A computed minibinder for arsenate reductase, edit by edit

The target is arsenate reductase (glutaredoxin) from Gammaproteobacteria, and the sequence used here may be only one domain of it. Enzymes of this family reduce arsenate to arsenite.

Target sequence: MYLDEKLEKNFLKEIIQKLGMSPRDLLRTGESAYKENNLKDSNISEEEIINLMIEYPKLIERPIYVKGSKAIVGRPPENVLKII

The binder is a 93-residue minibinder, a small protein of six strands and a helix.

Starting design: QLHKVEIEFEANGKTFTIEGDVDVKKNDAKNAKVKVDGKEVKLSDDDLDVLSQPKPVKAKIKLNGKKPDELDIFYFLGDGQPYNVKPKIIKLQ

Every structure and every outcome below was computed, with binding judged from modelled complexes; nothing was measured.

In the starting model, the binder's strand 6 ran beside the target strand that holds I64, Y65 and V66. Binder D72 and F74 made backbone-to-backbone hydrogen bonds with target V66 and I64. The F74 side chain lay against target F11, I15 and V66, and binder F76 covered L7, F11, I60 and I64 of the target. At another edge, helix 1 of the binder placed two acids near target arginines: D45 at R75, and D49 at R28 and R75. Binder D69 formed a salt bridge with target K67. A third patch was greasy, with binder I7, I18, V22 and A29 resting on target residues such as V80, L81 and I84.

1. The first candidate carried one edit, I73->M, in strand 6 of the binder. I73 had rested against target Y65, between the two residues that hydrogen-bond to the target strand. The predicted effect was strongly negative, so the starting design remained the working design. In the new model M73 met target V66 instead, through both its side chain and a backbone hydrogen bond, and the binder shifted. F74 lost F11, and D69 lost its salt bridge with K67. Both side chains are hydrophobic, so polarity is not the issue; the longer, more flexible methionine probably fits this spot less well.

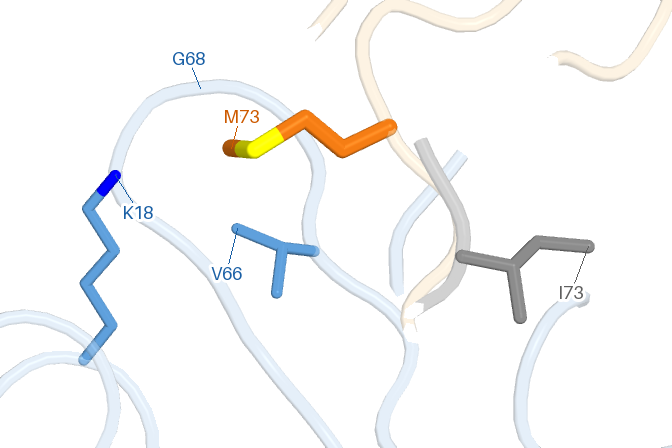
Close-up of I73->M, with the old side chain in gray, the new one in orange and target residues K18, V66 and G68 in blue. These views use one predicted model apiece and draw its polar contacts as dashes; the description keeps to bonds found in a majority of the models.

2. The next candidate combined F74->Y in strand 6 with L77->P in the loop that follows. F74 touched target F11, I15 and V66 and hydrogen-bonded through its backbone to I64, while L77 lay against target R62. This pair came out ahead in the prediction and became the working design. Y74 kept every contact F74 had made, and P77 sat only loosely near target P57 and K58. The pose moved a little, leaving binder D49 close to target E61, a pairing of like charges. A tyrosine keeps the aromatic ring and adds a polar hydroxyl, which may suit the edge of a greasy patch, but the two edits were not separated and neither can claim the gain.

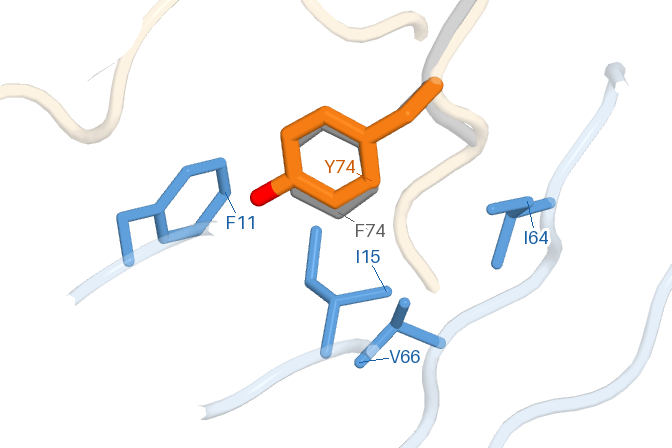
Close-up of F74->Y with target residues F11, I15, I64 and V66.

3. D49->Q changed a helix 1 residue of the binder that formed salt bridges with target R28 and R75, though it also lay near E61. The candidate was a far poorer predicted binder, and the working design stood. The model did not settle on a trustworthy placement for Q49, so its contacts cannot be read. Glutamine is polar but uncharged, and the likely cost is the loss of a negative charge facing two arginines.

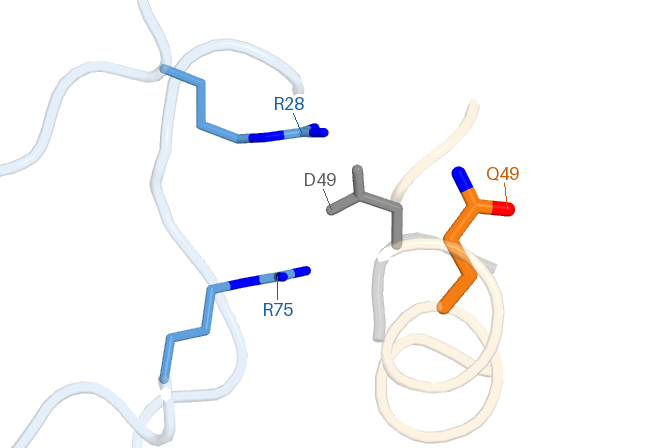
Close-up of D49->Q with target residues R28 and R75.

4. Two neighbouring aromatics were changed together: Y74->W and F76->I. Y74 held target F11, I15 and V66 and paired with I64 through its backbone; F76 covered target L7, I60 and I64. The edits were predicted to be strongly deleterious, and the working design was kept. W74 now hydrogen-bonded through its backbone to V66 rather than I64 and lost its side-chain contacts, while I76 touched F11 and I64 and took over the backbone bond to I64. Binder I61 also let go of target K67 and I84. The bulk of tryptophan may not fit where tyrosine did, although the change at 76 could be equally to blame.

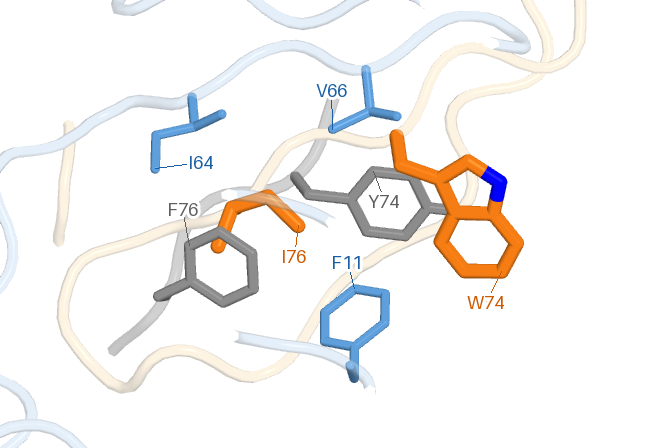
Close-up of F76->I and Y74->W with target residues F11, I64 and V66.

5. K66->F lay in a binder loop between strands 5 and 6, where the lysine had no lasting contact with the target. The candidate was a better predicted binder and became the new working design. F66 made no lasting contact either. Elsewhere, V5 lost its touch on target L81, and D49 was no longer crowded by E61. Easing that like-charge pairing may have helped, but the contacts do not really explain the gain.

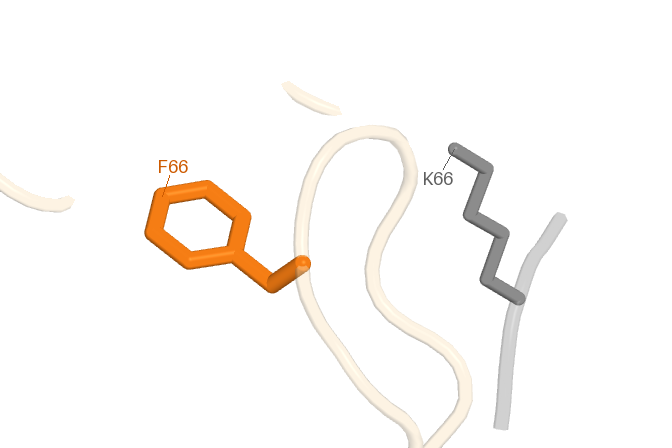
Close-up of K66->F, with no target residue close enough to be drawn.

6. N27->M in strand 3 was joined by D72->V in strand 6. N27 had sat loosely near target K70 and K82, and D72 was bonded backbone to backbone with V66. Together they fell far behind in the prediction, and the working design was unchanged. M27 pressed more firmly on the two lysines and V72 kept the backbone bond, yet binder L71 lost both Y65 and K67. One plausible reason is that a greasy methionine is a poor partner for two charged lysines, but the separate effects of the edits are unknown.

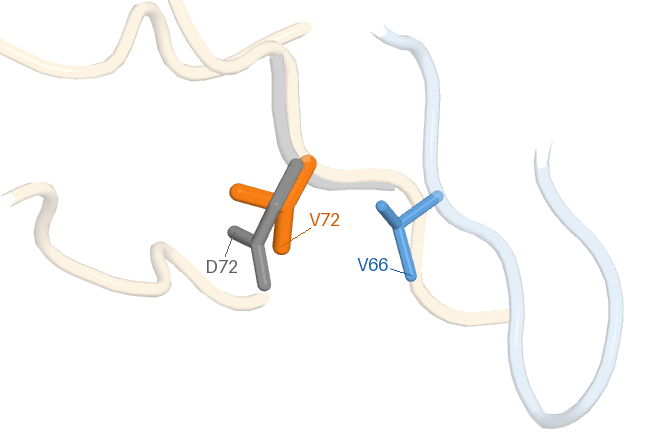
Close-up of D72->V with target residue V66.

7. This candidate changed two acids, D45->G in helix 1 and D69->E in strand 6. D45 held target R75 by a salt bridge and a backbone hydrogen bond, and D69 formed a salt bridge with K67. The predicted effect was heavily negative, and neither edit was carried forward. E69 preserved its salt bridge, whereas G45 had little contact left with R75. D49 also lost its salt bridges to R28 and R75, and new contacts from binder L51 and Y75 to P63 and R62 did not make up for this. Since glycine has no side chain to carry a charge, the change at 45 looks the likelier culprit, though the pair was only tried together.

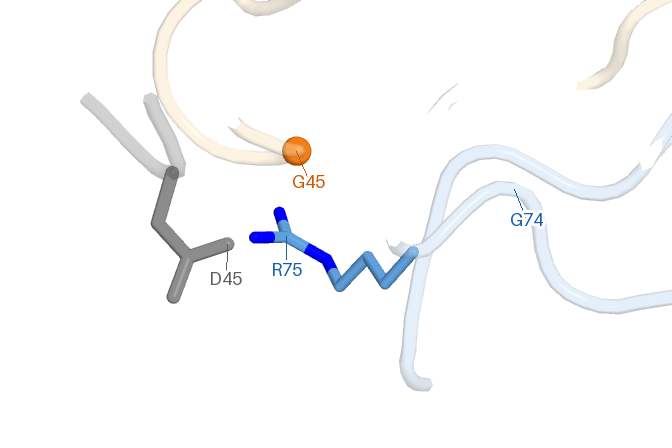
Close-up of D45->G with target residues G74 and R75.

8. A32->K in a loop came with D45->E in helix 1. A32 lay against target E78; D45 made its salt bridge and backbone hydrogen bond to R75. The pair was predicted to be about neutral, so the working design stayed in place. K32 reached both E78 and L81, and E45 kept the salt bridge but not the backbone bond. Keeping an acid opposite R75 probably limited any harm, and the lysine has a charge that suits E78.

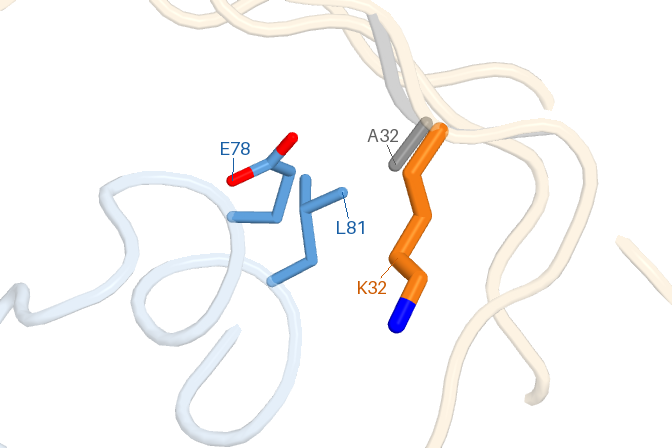
Close-up of A32->K with target residues E78 and L81.

9. L43->I altered a loop residue of the binder that rested on target P77. It came out far behind in the prediction and was dropped. No reliable placement emerged for I43, so there are no contacts to interpret. Leucine and isoleucine match in size and polarity, and simple chemistry does not account for so large a drop.

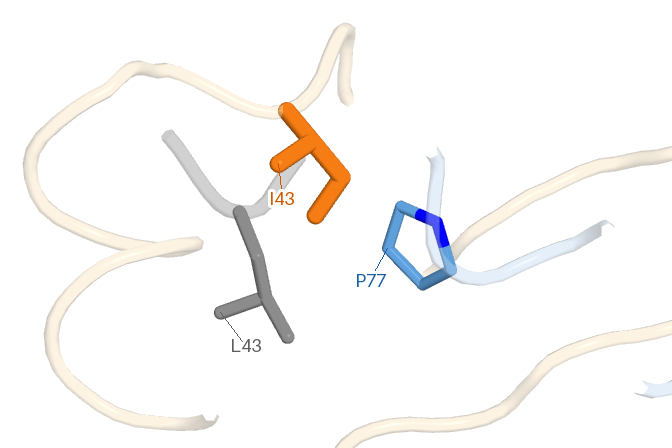
Close-up of L43->I with target residue P77.

10. K91->S sat near the binder's C-terminus, in a loop with no lasting contact to the target. Even so, the candidate was a much poorer predicted binder, and the lysine was retained. S91 touched nothing on the target, but the whole pose shifted: I61 lost K67 and I84, and D69 lost its salt bridge with K67. V5 regained L81, V34 met P77, and D49 formed a salt bridge with R62. These changes describe the new pose without showing why a distant edit would cause it.

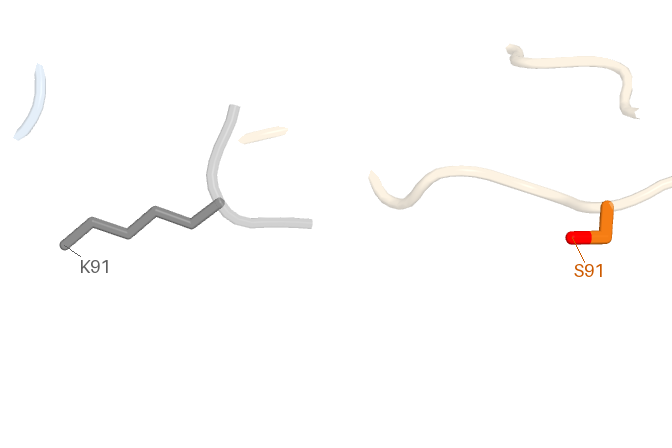
Close-up of K91->S, with no target residue close enough to be drawn.

11. L43->I returned, now beside D69->N in strand 6. L43 rested on target P77, and D69 held K67 by a salt bridge. The combination was a poorer predicted binder, by a clear but not extreme margin, and the working design was kept. I43 still covered P77, while N69 had only a weak contact with K67. Asparagine has no charge to offer a lysine, which may account for part of the loss. The milder result also leaves the size of the penalty for I43 in doubt.

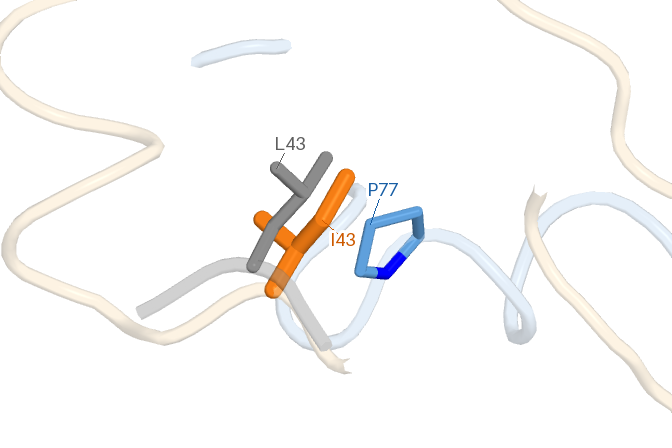
Close-up of L43->I with target residue P77.

12. I61->K placed a charge in strand 5 of the binder, where the isoleucine had lain against target K67 and I84. The edit was predicted to be strongly deleterious, leaving the working design as it was. K61 had no lasting contact with the target, and the binder moved. D69 and L71 both lost K67, while F66 turned up against F11 and E14 and V34 against P77. A lysine is a poor replacement here, probably because it brings a positive charge towards K67 and gives up a greasy contact with I84.

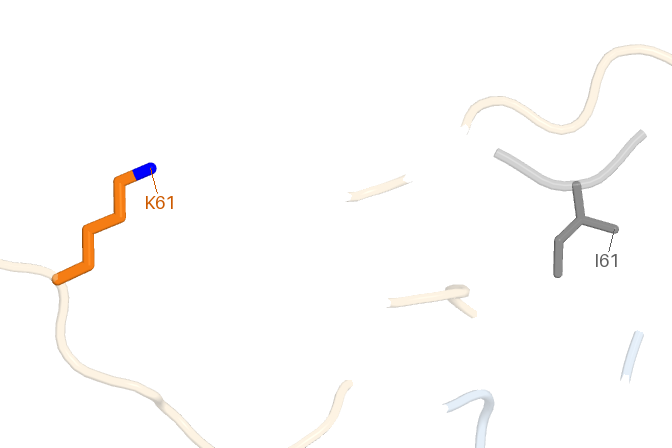
Close-up of I61->K, with no target residue close enough to be drawn.

13. Two phenylalanines were shortened to leucine, F9->L in strand 1 and F76->L in the loop after strand 6. F9 only grazed target Y65, whereas F76 covered I60 and I64. The candidate fell far behind in the prediction, and both phenylalanines stayed. L9 still grazed Y65, but L76 kept only I60. The pose shifted as well, costing I61 its contacts with K67 and I84 and D69 its salt bridge. Leucine is smaller than phenylalanine and has no ring, so it probably covers less of the greasy patch at 76, though F9->L may have contributed.

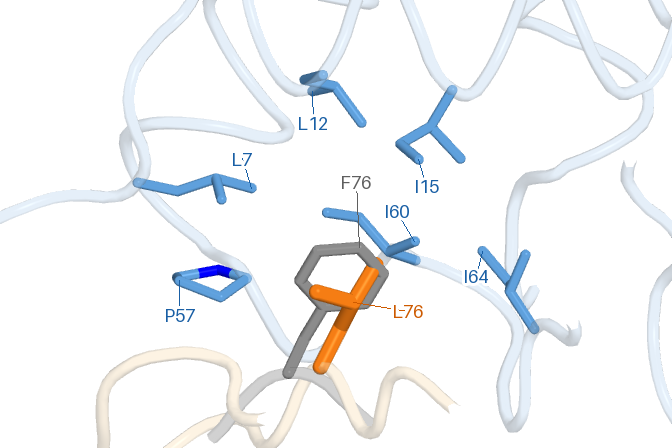
Close-up of F76->L with target residues L7, L12, I15, P57, I60 and I64.

14. L63->N changed a strand 5 residue of the binder that rested on target I84. A much poorer predicted binder resulted, and the edit was not kept. N63 had no lasting contact with the target, I61 lost K67, and L71 lost Y65. The likely reason is polarity: asparagine is a weak partner for a greasy isoleucine.

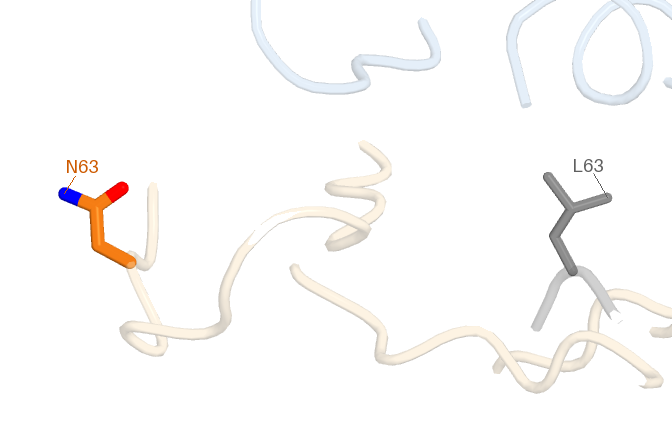
Close-up of L63->N, with no target residue close enough to be drawn.

15. The aromatic pair was revisited with Y74->L and F76->W. Y74 held F11, I15 and V66 and bonded to I64 through its backbone, and F76 covered I60 and I64. The predicted effect was negative, though not among the most severe, and the working design remained. L74 kept all the contacts of Y74, and W76 gained L7 and L12 while holding I60 and I64. More contact therefore did not mean better predicted binding. Losing the ring at 74 may matter, but the contacts leave the result unexplained.

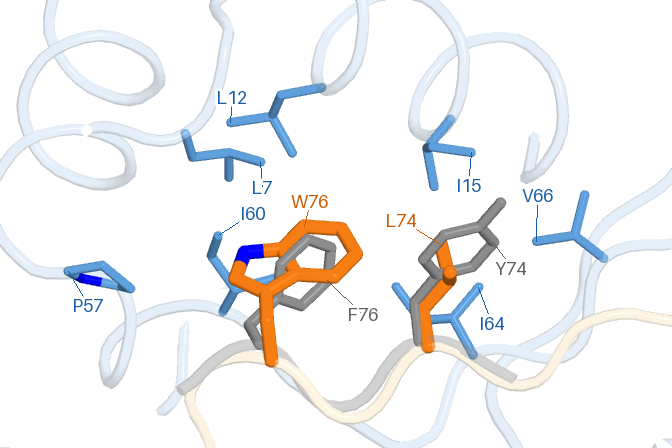
Close-up of F76->W and Y74->L with target residues L7, L12, I15, P57, I60, I64 and V66.

16. D49->N tested the helix 1 acid again, which in the working design formed salt bridges with target R28 and R75. It was predicted to be strongly deleterious, and D49 was retained. N49 stayed only loosely near the two arginines, D45 lost its backbone hydrogen bond to R75, and I61 lost K67 and I84. Asparagine is close to aspartate in size but uncharged, so, as with glutamine, the missing charge is the probable cause.

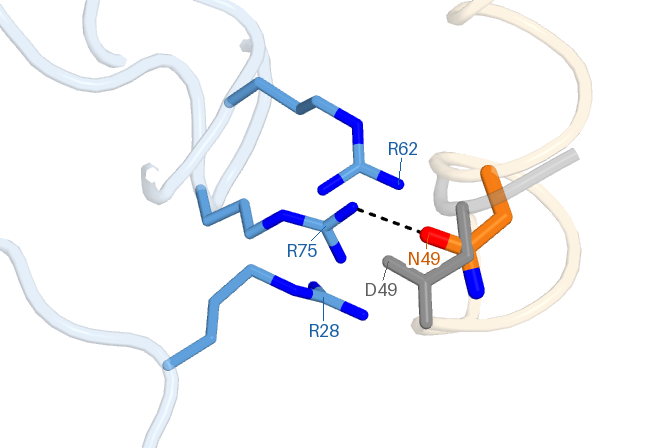
Close-up of D49->N with target residues R28, R62 and R75.

The best design overall was therefore the one that carried F74->Y, L77->P and K66->F. It was a far better predicted binder than the starting design, with a confidently modelled interface.

Final design: QLHKVEIEFEANGKTFTIEGDVDVKKNDAKNAKVKVDGKEVKLSDDDLDVLSQPKPVKAKIKLNGFKPDELDIYYFPGDGQPYNVKPKIIKLQ

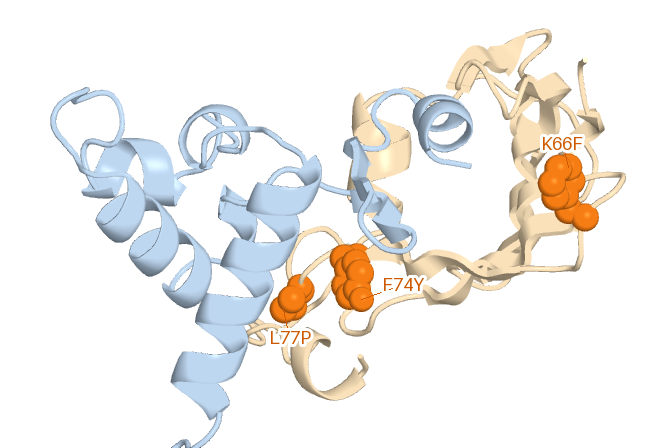
The whole final complex, with the target in pale blue, the binder in pale orange and the side chains that differ from the start as orange spheres.

What the predictions favor for this target begins with charge. Its R28 and R75 call for acids on the binder. D49 is the clearest case, since both neutral replacements, tried alone, were far worse. Position 45 also seems to need an acid: glutamate was tolerated alongside A32->K, while glycine came with a large loss in a pair. An acid at 69 suits K67, although its replacements were only tested in company.

The greasy surface around F11, I15, I60 and I64 favors aromatic side chains at 74 and 76. Phenylalanine and tyrosine both fit at 74, and phenylalanine remains the best choice seen at 76. Tryptophan or leucine at 74, and isoleucine, leucine or tryptophan at 76, all appeared in losing pairs, so their individual costs are uncertain. Positions 61 and 63 want hydrophobic side chains near I84, and I73 is preferred over methionine beside Y65. Leucine is the safer choice at 43, against P77, for reasons the models do not make clear.

The things to avoid are neutral side chains at 49, a lysine at 61 near K67, and a polar residue at 63. Residues away from the interface deserve care too: K66->F was predicted to help and K91->S to hurt, with no direct contact to explain either. Finally, added contacts are not a reliable guide by themselves, as the pair with W76 showed.